# Reshaping a minibinder for a very short patch repair endonuclease

Our target is the very short patch repair endonuclease of Bifidobacterium choloepi, a member of a family of DNA mismatch repair enzymes. The site spans several helices and loops, where arginines and lysines lie alongside aromatic and other nonpolar side chains.

Here is the target: MTPEDRSRLMATIKSRNTKPEVFVRHLLWHAGYRYGLKSRLPGHPDLYLRKYHTAIFVNGCFWHRHPGCKMATSPKSNVEFWTAKFTANTARDRRVHDELRNEHHVRVIVIWECTIRRAMRRTDTESASALLASLEDFLTNPDSTGDYLEL

We begin with this 66-residue, two-helix minibinder: SRRFIEEDEEWLEKEIQEDYNYYKYLKKKKAKGKASKGEMEDIAILEELLAEDLEELEETEELLRQ

All the structures and binding effects we will discuss are computed, and it would take experiments to confirm them. Each variant is made from the current lead, the best design so far, and compared with it.

## E56F and E61D

Let's start on the binder's second helix. Glu56 rests against target His44 and forms a salt bridge with Arg92, while Glu61 pairs with target Arg6. With phenylalanine at 56 and aspartate at 61, predicted binding is far weaker. The model finds no reliable placement for this variant, so we have no new contacts to inspect. Disrupted charge pairing is plausible, but we cannot blame either substitution alone.

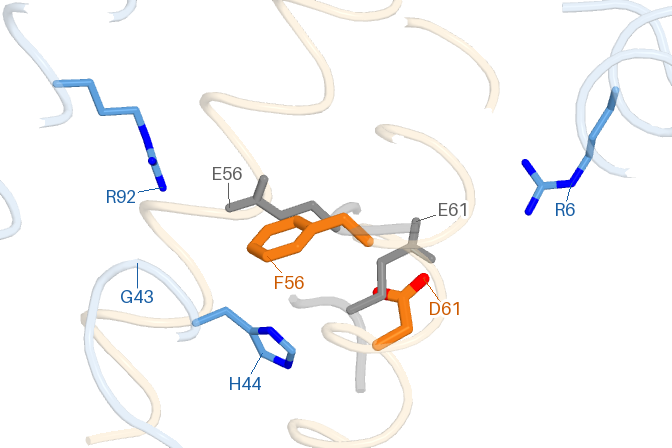
E56F and E61D near target Arg6, Gly43, His44 and Arg92, with old side chains in gray, new ones in orange and target residues in blue. Dashes in these pictures mark polar contacts in a single prediction; some don't hold up in repeat predictions, and the text doesn't count them.

## L49P

Binder Leu49, in the same helix, touches target Trp63 and Lys85. Make it proline, and the prediction is essentially unchanged. Pro49 keeps the Trp63 contact and lets go of Lys85. Proline usually strains a helix, and the contacts don't explain why it is tolerated here. We keep leucine.

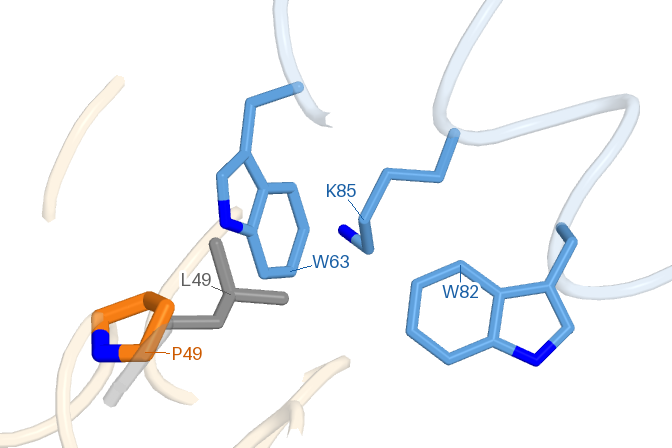
L49P beside target Trp63, Trp82 and Lys85.

## E39V and E58S

Binder Glu39, which grazes target Ser77, becomes valine, and Glu58, salt-bridged to target Arg6, becomes serine. The modelled interface deteriorates. Ser58 hydrogen-bonds to Arg6, Val39 has no lasting partner, and the backbone of binder Gly38 loses its bond to Ser77. The cost could come from either end of the helix.

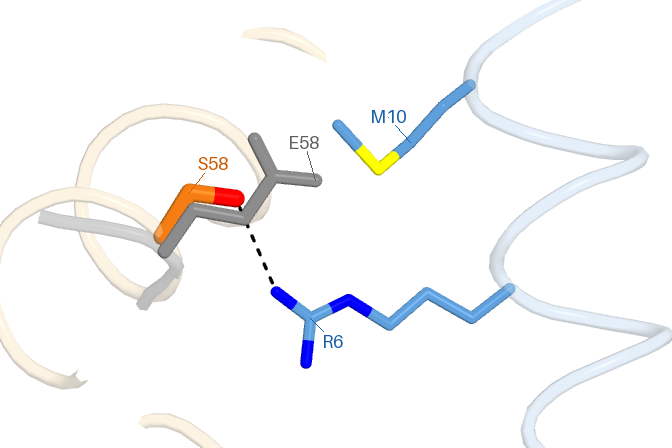
E58S with target Arg6 and Met10.

## Y20R

Over on the first helix, binder Tyr20 lies against target Met1, Asp5 and Leu9. Arginine in its place comes out behind in the prediction. It makes no persistent contact, even with the acidic Asp5, and binder Gln17 loses its hold on Met1. This patch probably suits a ring better than a flexible, charged chain.

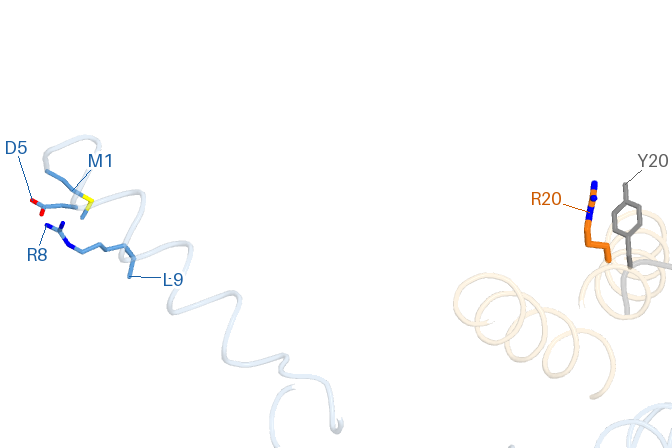
Y20R near target Met1, Asp5, Arg8 and Leu9.

## D8T and E59D

Here threonine replaces binder Asp8, a salt-bridge partner of target Arg92, and aspartate replaces Glu59, which leans on target His44. By the model, this variant is less likely to bind. Thr8 only brushes Arg92, and Asp59 hardly reaches target Lys38 and His44. Lost charge and shorter reach may both contribute.

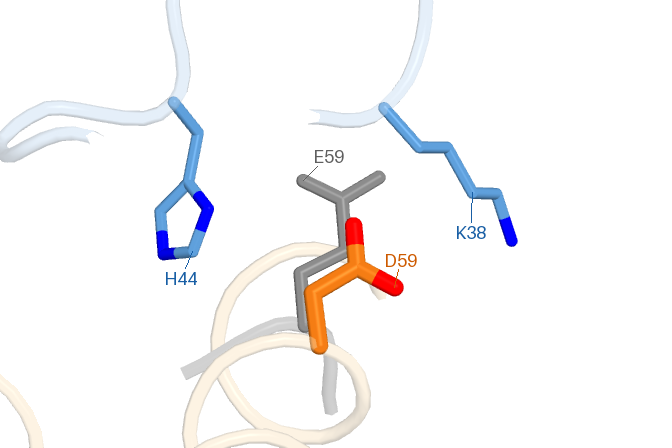
E59D alongside target Lys38 and His44.

## L49D and L63I

Binder Leu49, against target Trp63 and Lys85, now becomes aspartate, while Leu63, against target Arg40 and His44, becomes isoleucine. Predicted binding is weaker. Asp49 keeps Trp63 and forms a salt bridge with Lys85, and Ile63 trades His44 for target Lys38. Binder Phe4 and Trp11 also lose some packing, which may outweigh the new bridge, though we cannot tell which substitution is responsible.

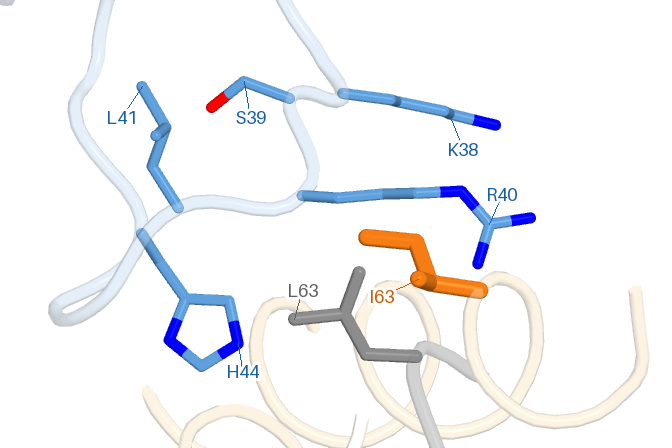
L63I among target Lys38, Ser39, Arg40, Leu41 and His44.

## E15S

Glu15, in the binder's first helix, forms a salt bridge with target Lys85. When it becomes serine, the modelled interface improves. Ser15 hydrogen-bonds to Lys85 through both side chain and backbone. Binder Glu18 and Asp19 already pair with that lysine in the starting design, so a small neutral partner may relieve crowding of negative charge. This variant becomes the current lead.

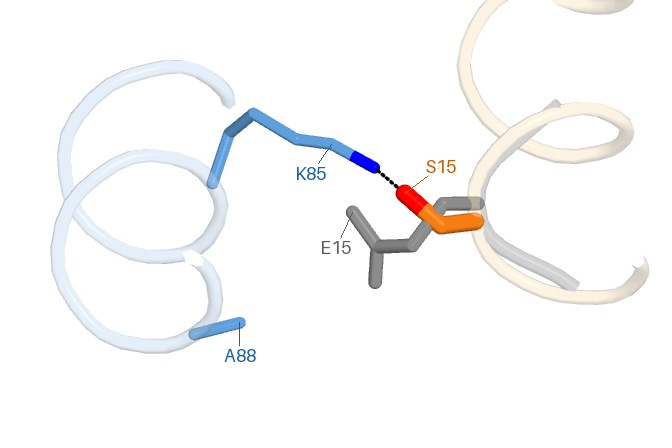
E15S next to target Lys85 and Ala88.

## L57A

With Ser15 in place, we turn to binder Leu57, which lies along target Arg6. Trimming it to alanine weakens predicted binding. Ala57 has no stable contact with the target. Arginine has a hydrocarbon stem as well as a charged tip, and leucine's reach probably helps to cover it.

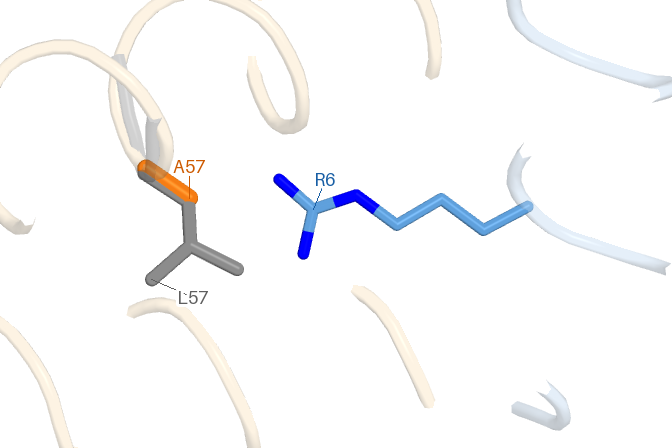
L57A and target Arg6.

## L12H

Binder Leu12, on the first helix, only skims target Arg92. The histidine variant falls far behind in the prediction. His12 does gain a hydrogen bond to Arg92, while binder Gln66 loses contact with target Arg40, but these changes hardly explain so large a drop. Perhaps leucine supports the binder's own fold.

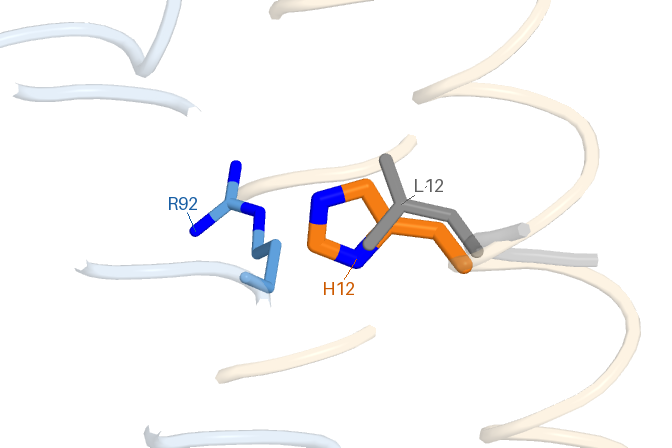
L12H beside target Arg92.

## Y22G

Farther along that helix, binder Tyr22 sits against target Asn78 and Phe81 and hydrogen-bonds to Asn78. With glycine here, the modelled interface deteriorates sharply. Gly22 holds on to neither residue, and binder Leu57 and Gln66 lose contacts too. Removing the ring likely costs packing, and glycine may also loosen the helix.

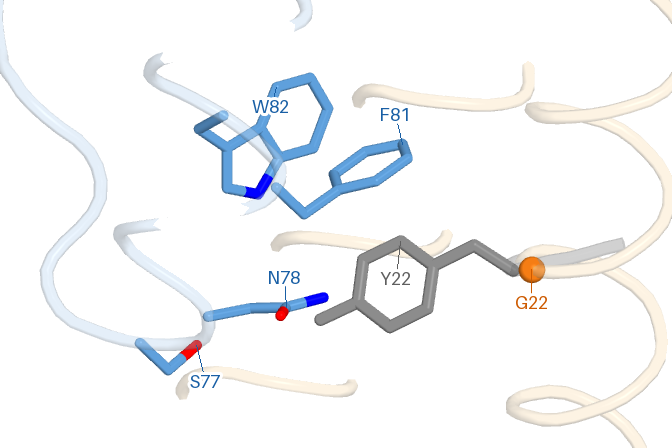
Y22G near target Ser77, Asn78, Phe81 and Trp82.

## E39M

Back at binder Glu39, with its glancing contact to target Ser77, the substitution is methionine. Predicted binding stays about level. Met39 touches Ser77 just as lightly, suggesting that this side chain sits at the margin of the interface. The current lead stands.

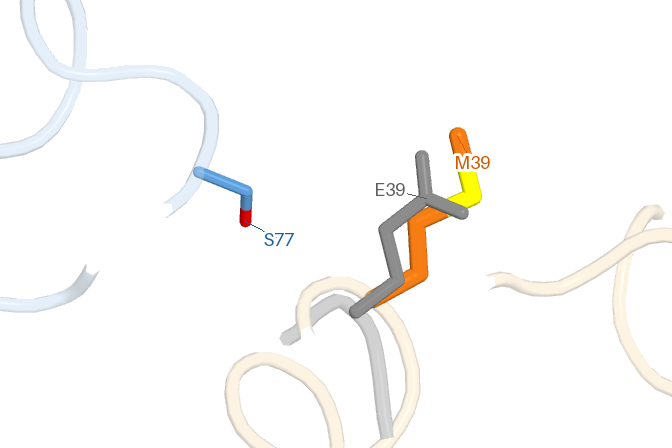
E39M with target Ser77.

## L12I and Y22F

Isoleucine replaces binder Leu12, at the fringe of target Arg92, and phenylalanine replaces Tyr22, against target Asn78 and Phe81. The pair comes out behind in the prediction. Ile12 remains peripheral, while Phe22 keeps the packing but cannot make tyrosine's hydrogen bond to Asn78. The missing hydroxyl could matter, as could a beta-branched residue in the helix.

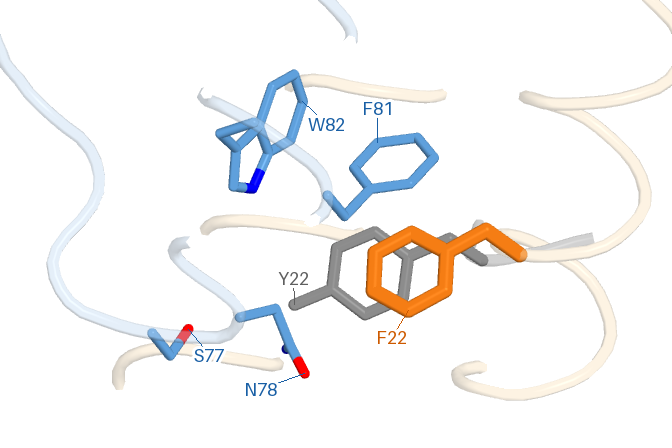
Y22F facing target Ser77, Asn78, Phe81 and Trp82.

## Y20F

In the current lead, binder Tyr20 covers target Met1, Asp5 and Leu9 and also hydrogen-bonds to Asp5. Phenylalanine leaves the design about as likely to bind, by the model. The bond goes, but the ring keeps the same neighbors. Together with the arginine result, this suggests that the ring matters more than its hydroxyl. Tyrosine stays.

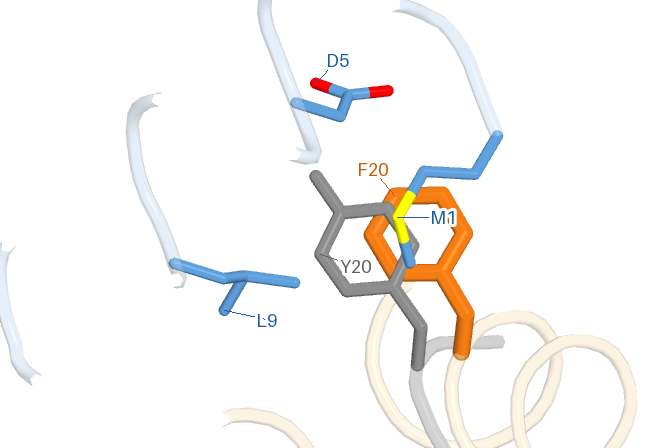
Y20F against target Met1, Asp5 and Leu9.

## F4D and E59F

Near the binder's amino terminus, Phe4 nestles among target Pro42, Arg95, Val96 and Glu99. It becomes aspartate, while binder Glu59, on target His44, becomes phenylalanine. The modelled interface deteriorates.

Asp4 retains Pro42 and hydrogen-bonds to target His104, but it gives up Arg95 and Val96 and brings a negative charge close to Glu99. Phe59 settles against target Lys38 and His44. Lost packing and repulsion at position 4 are plausible causes, although position 59 may also play a part.

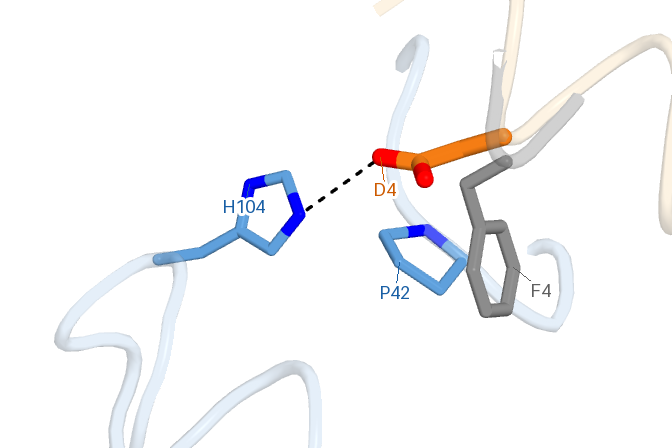
F4D near target Pro42 and His104, with the old binder laid onto the new pose.

## Y22N

Now binder Tyr22, the partner of target Asn78 and Phe81, becomes asparagine. Predicted binding is much weaker. Asn22 still touches Phe81 but no longer engages Asn78. Taking the glycine and phenylalanine variants into account, this position seems to favor a large ring, possibly helped by a polar tip.

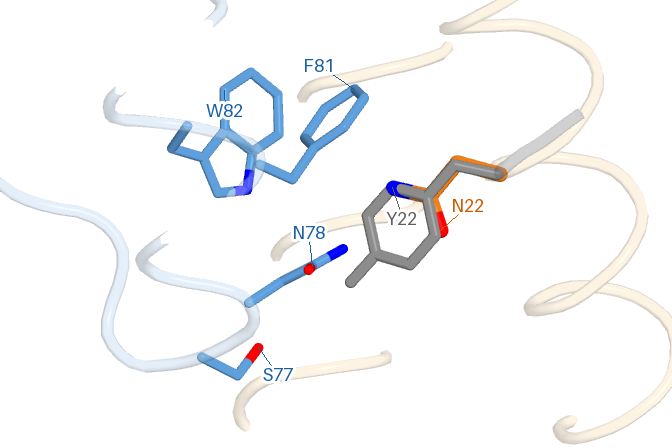
Y22N with target Ser77, Asn78, Phe81 and Trp82.

## F4K

This time binder Phe4 changes alone, putting lysine where the ring meets target Pro42, Arg95, Val96 and Glu99. By the model, the variant is far less likely to bind. Lys4 touches Glu99 and forms a salt bridge with target Glu103, but the rest of the ring's contacts vanish. Binder Glu59 and Leu63 also slip off target His44. A charge pair apparently cannot replace that broad nonpolar contact.

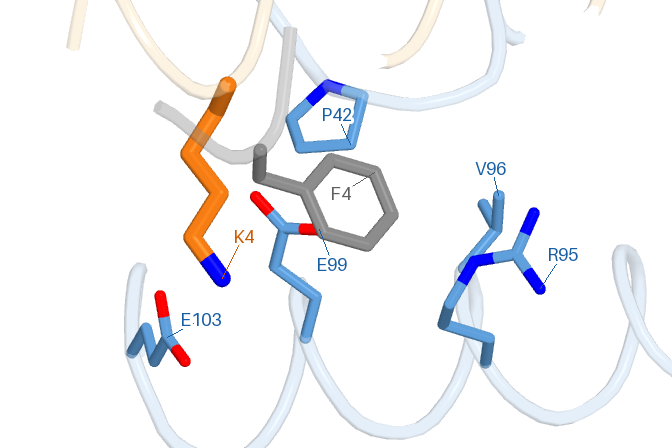
F4K among target Pro42, Arg95, Val96, Glu99 and Glu103.

## A51I

Midway along the second helix, binder Ala51 touches target Ile13. An isoleucine here roughly ties with the current lead in the prediction. It meets the same Ile13 and finds no new partner, so the extra bulk appears to add little. We continue with alanine.

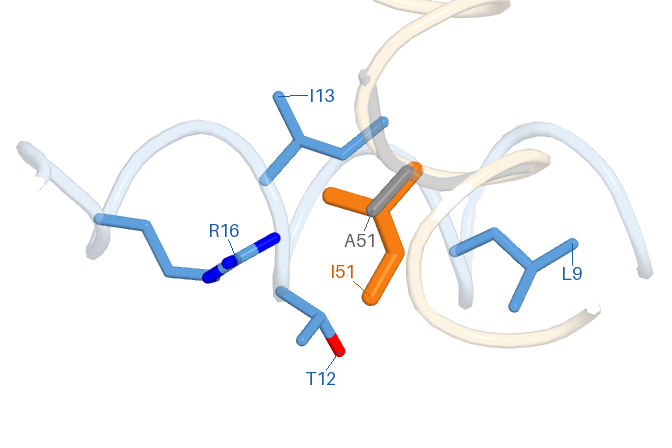
A51I near target Leu9, Thr12, Ile13 and Arg16.

## I5F and L49D

In the current lead, binder Ile5 has no consistent target contact, and Leu49 rests on target Trp63. They become phenylalanine and aspartate, respectively. Predicted binding is stronger, and we carry both forward.

Phe5 reaches target Leu41 and Pro42, while Asp49 keeps Trp63 and adds a salt bridge to target Lys85. Recall that L49D makes the same bridge alongside L63I, in a variant that falls behind. That points toward a benefit from the new ring, but neither substitution is tested alone.

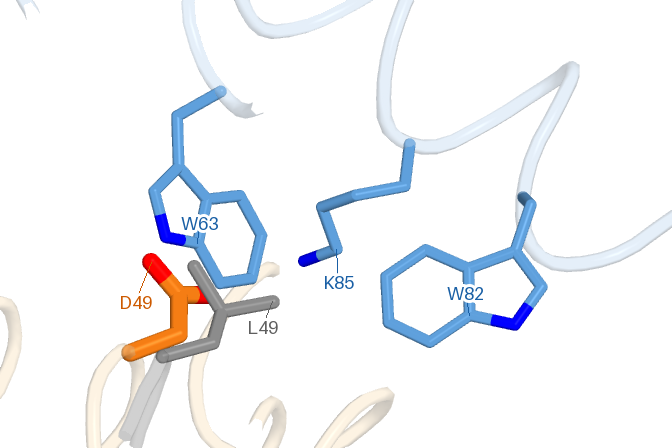
L49D beside target Trp63, Trp82 and Lys85.

## I45Y

Binder Ile45, on the second helix, faces an aromatic cluster formed by target Phe62, Trp63 and Trp82. Tyrosine here comes out ahead in the prediction and gives us a new lead. Tyr45 touches the same cluster, and binder Glu48 gains a hydrogen bond to Trp63. A broader ring probably fits these aromatics better, enough to offset losses that include the salt bridge from binder Glu58 to target Arg6.

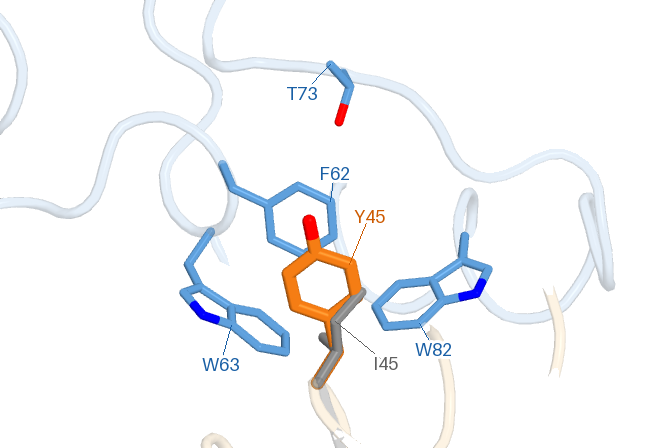
I45Y with target Phe62, Trp63, Thr73 and Trp82.

## E15S, I5F, L49D and I45Y together

That variant is the best overall. It carries these four substitutions and finishes far ahead of the starting design in the prediction.

Here is its sequence: SRRFFEEDEEWLEKSIQEDYNYYKYLKKKKAKGKASKGEMEDIAYLEEDLAEDLEELEETEELLRQ

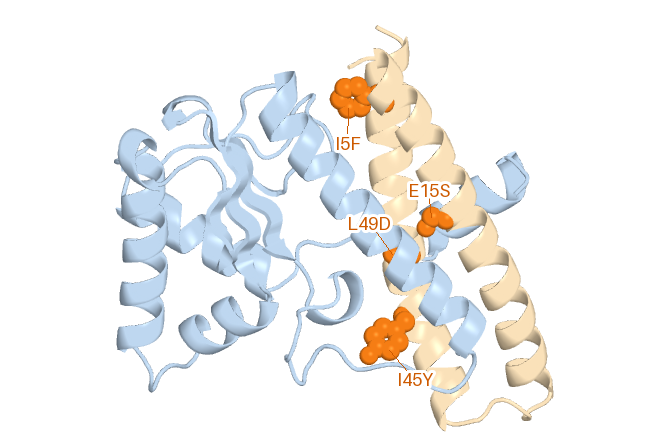
The whole final complex, with the target in pale blue, the binder in pale orange and side chains that differ from the start as orange spheres.

So what does this target want from a binder? The predictions favor aromatic rings spread across the site. Binder Phe4 covers target Pro42 and Val96, Tyr22 meets target Asn78 and Phe81, and Tyr45 joins target Phe62, Trp63 and Trp82. At binder position 20, either tyrosine or phenylalanine serves against target Met1 and Leu9. Binder Phe5 and Asp49 are favored as a pair.

Around the target's positive charges, the predictions favor a mixture of side chains. Target Lys85 takes the acidic Asp19 and Asp49, yet prefers serine to glutamate at binder position 15. Target Arg92 pairs with binder Asp8 and Glu56, and target Arg6 with Glu61, although these acids are changed only in double substitutions. Arg6 also benefits from the nonpolar reach of binder Leu57.

By the model, there is little to gain from methionine at binder position 39 or isoleucine at 51. What to avoid is a charged residue in place of the ring at 4 or 20, a small side chain at 22 or 57, and histidine in place of Leu12, even though that leucine scarcely meets the target.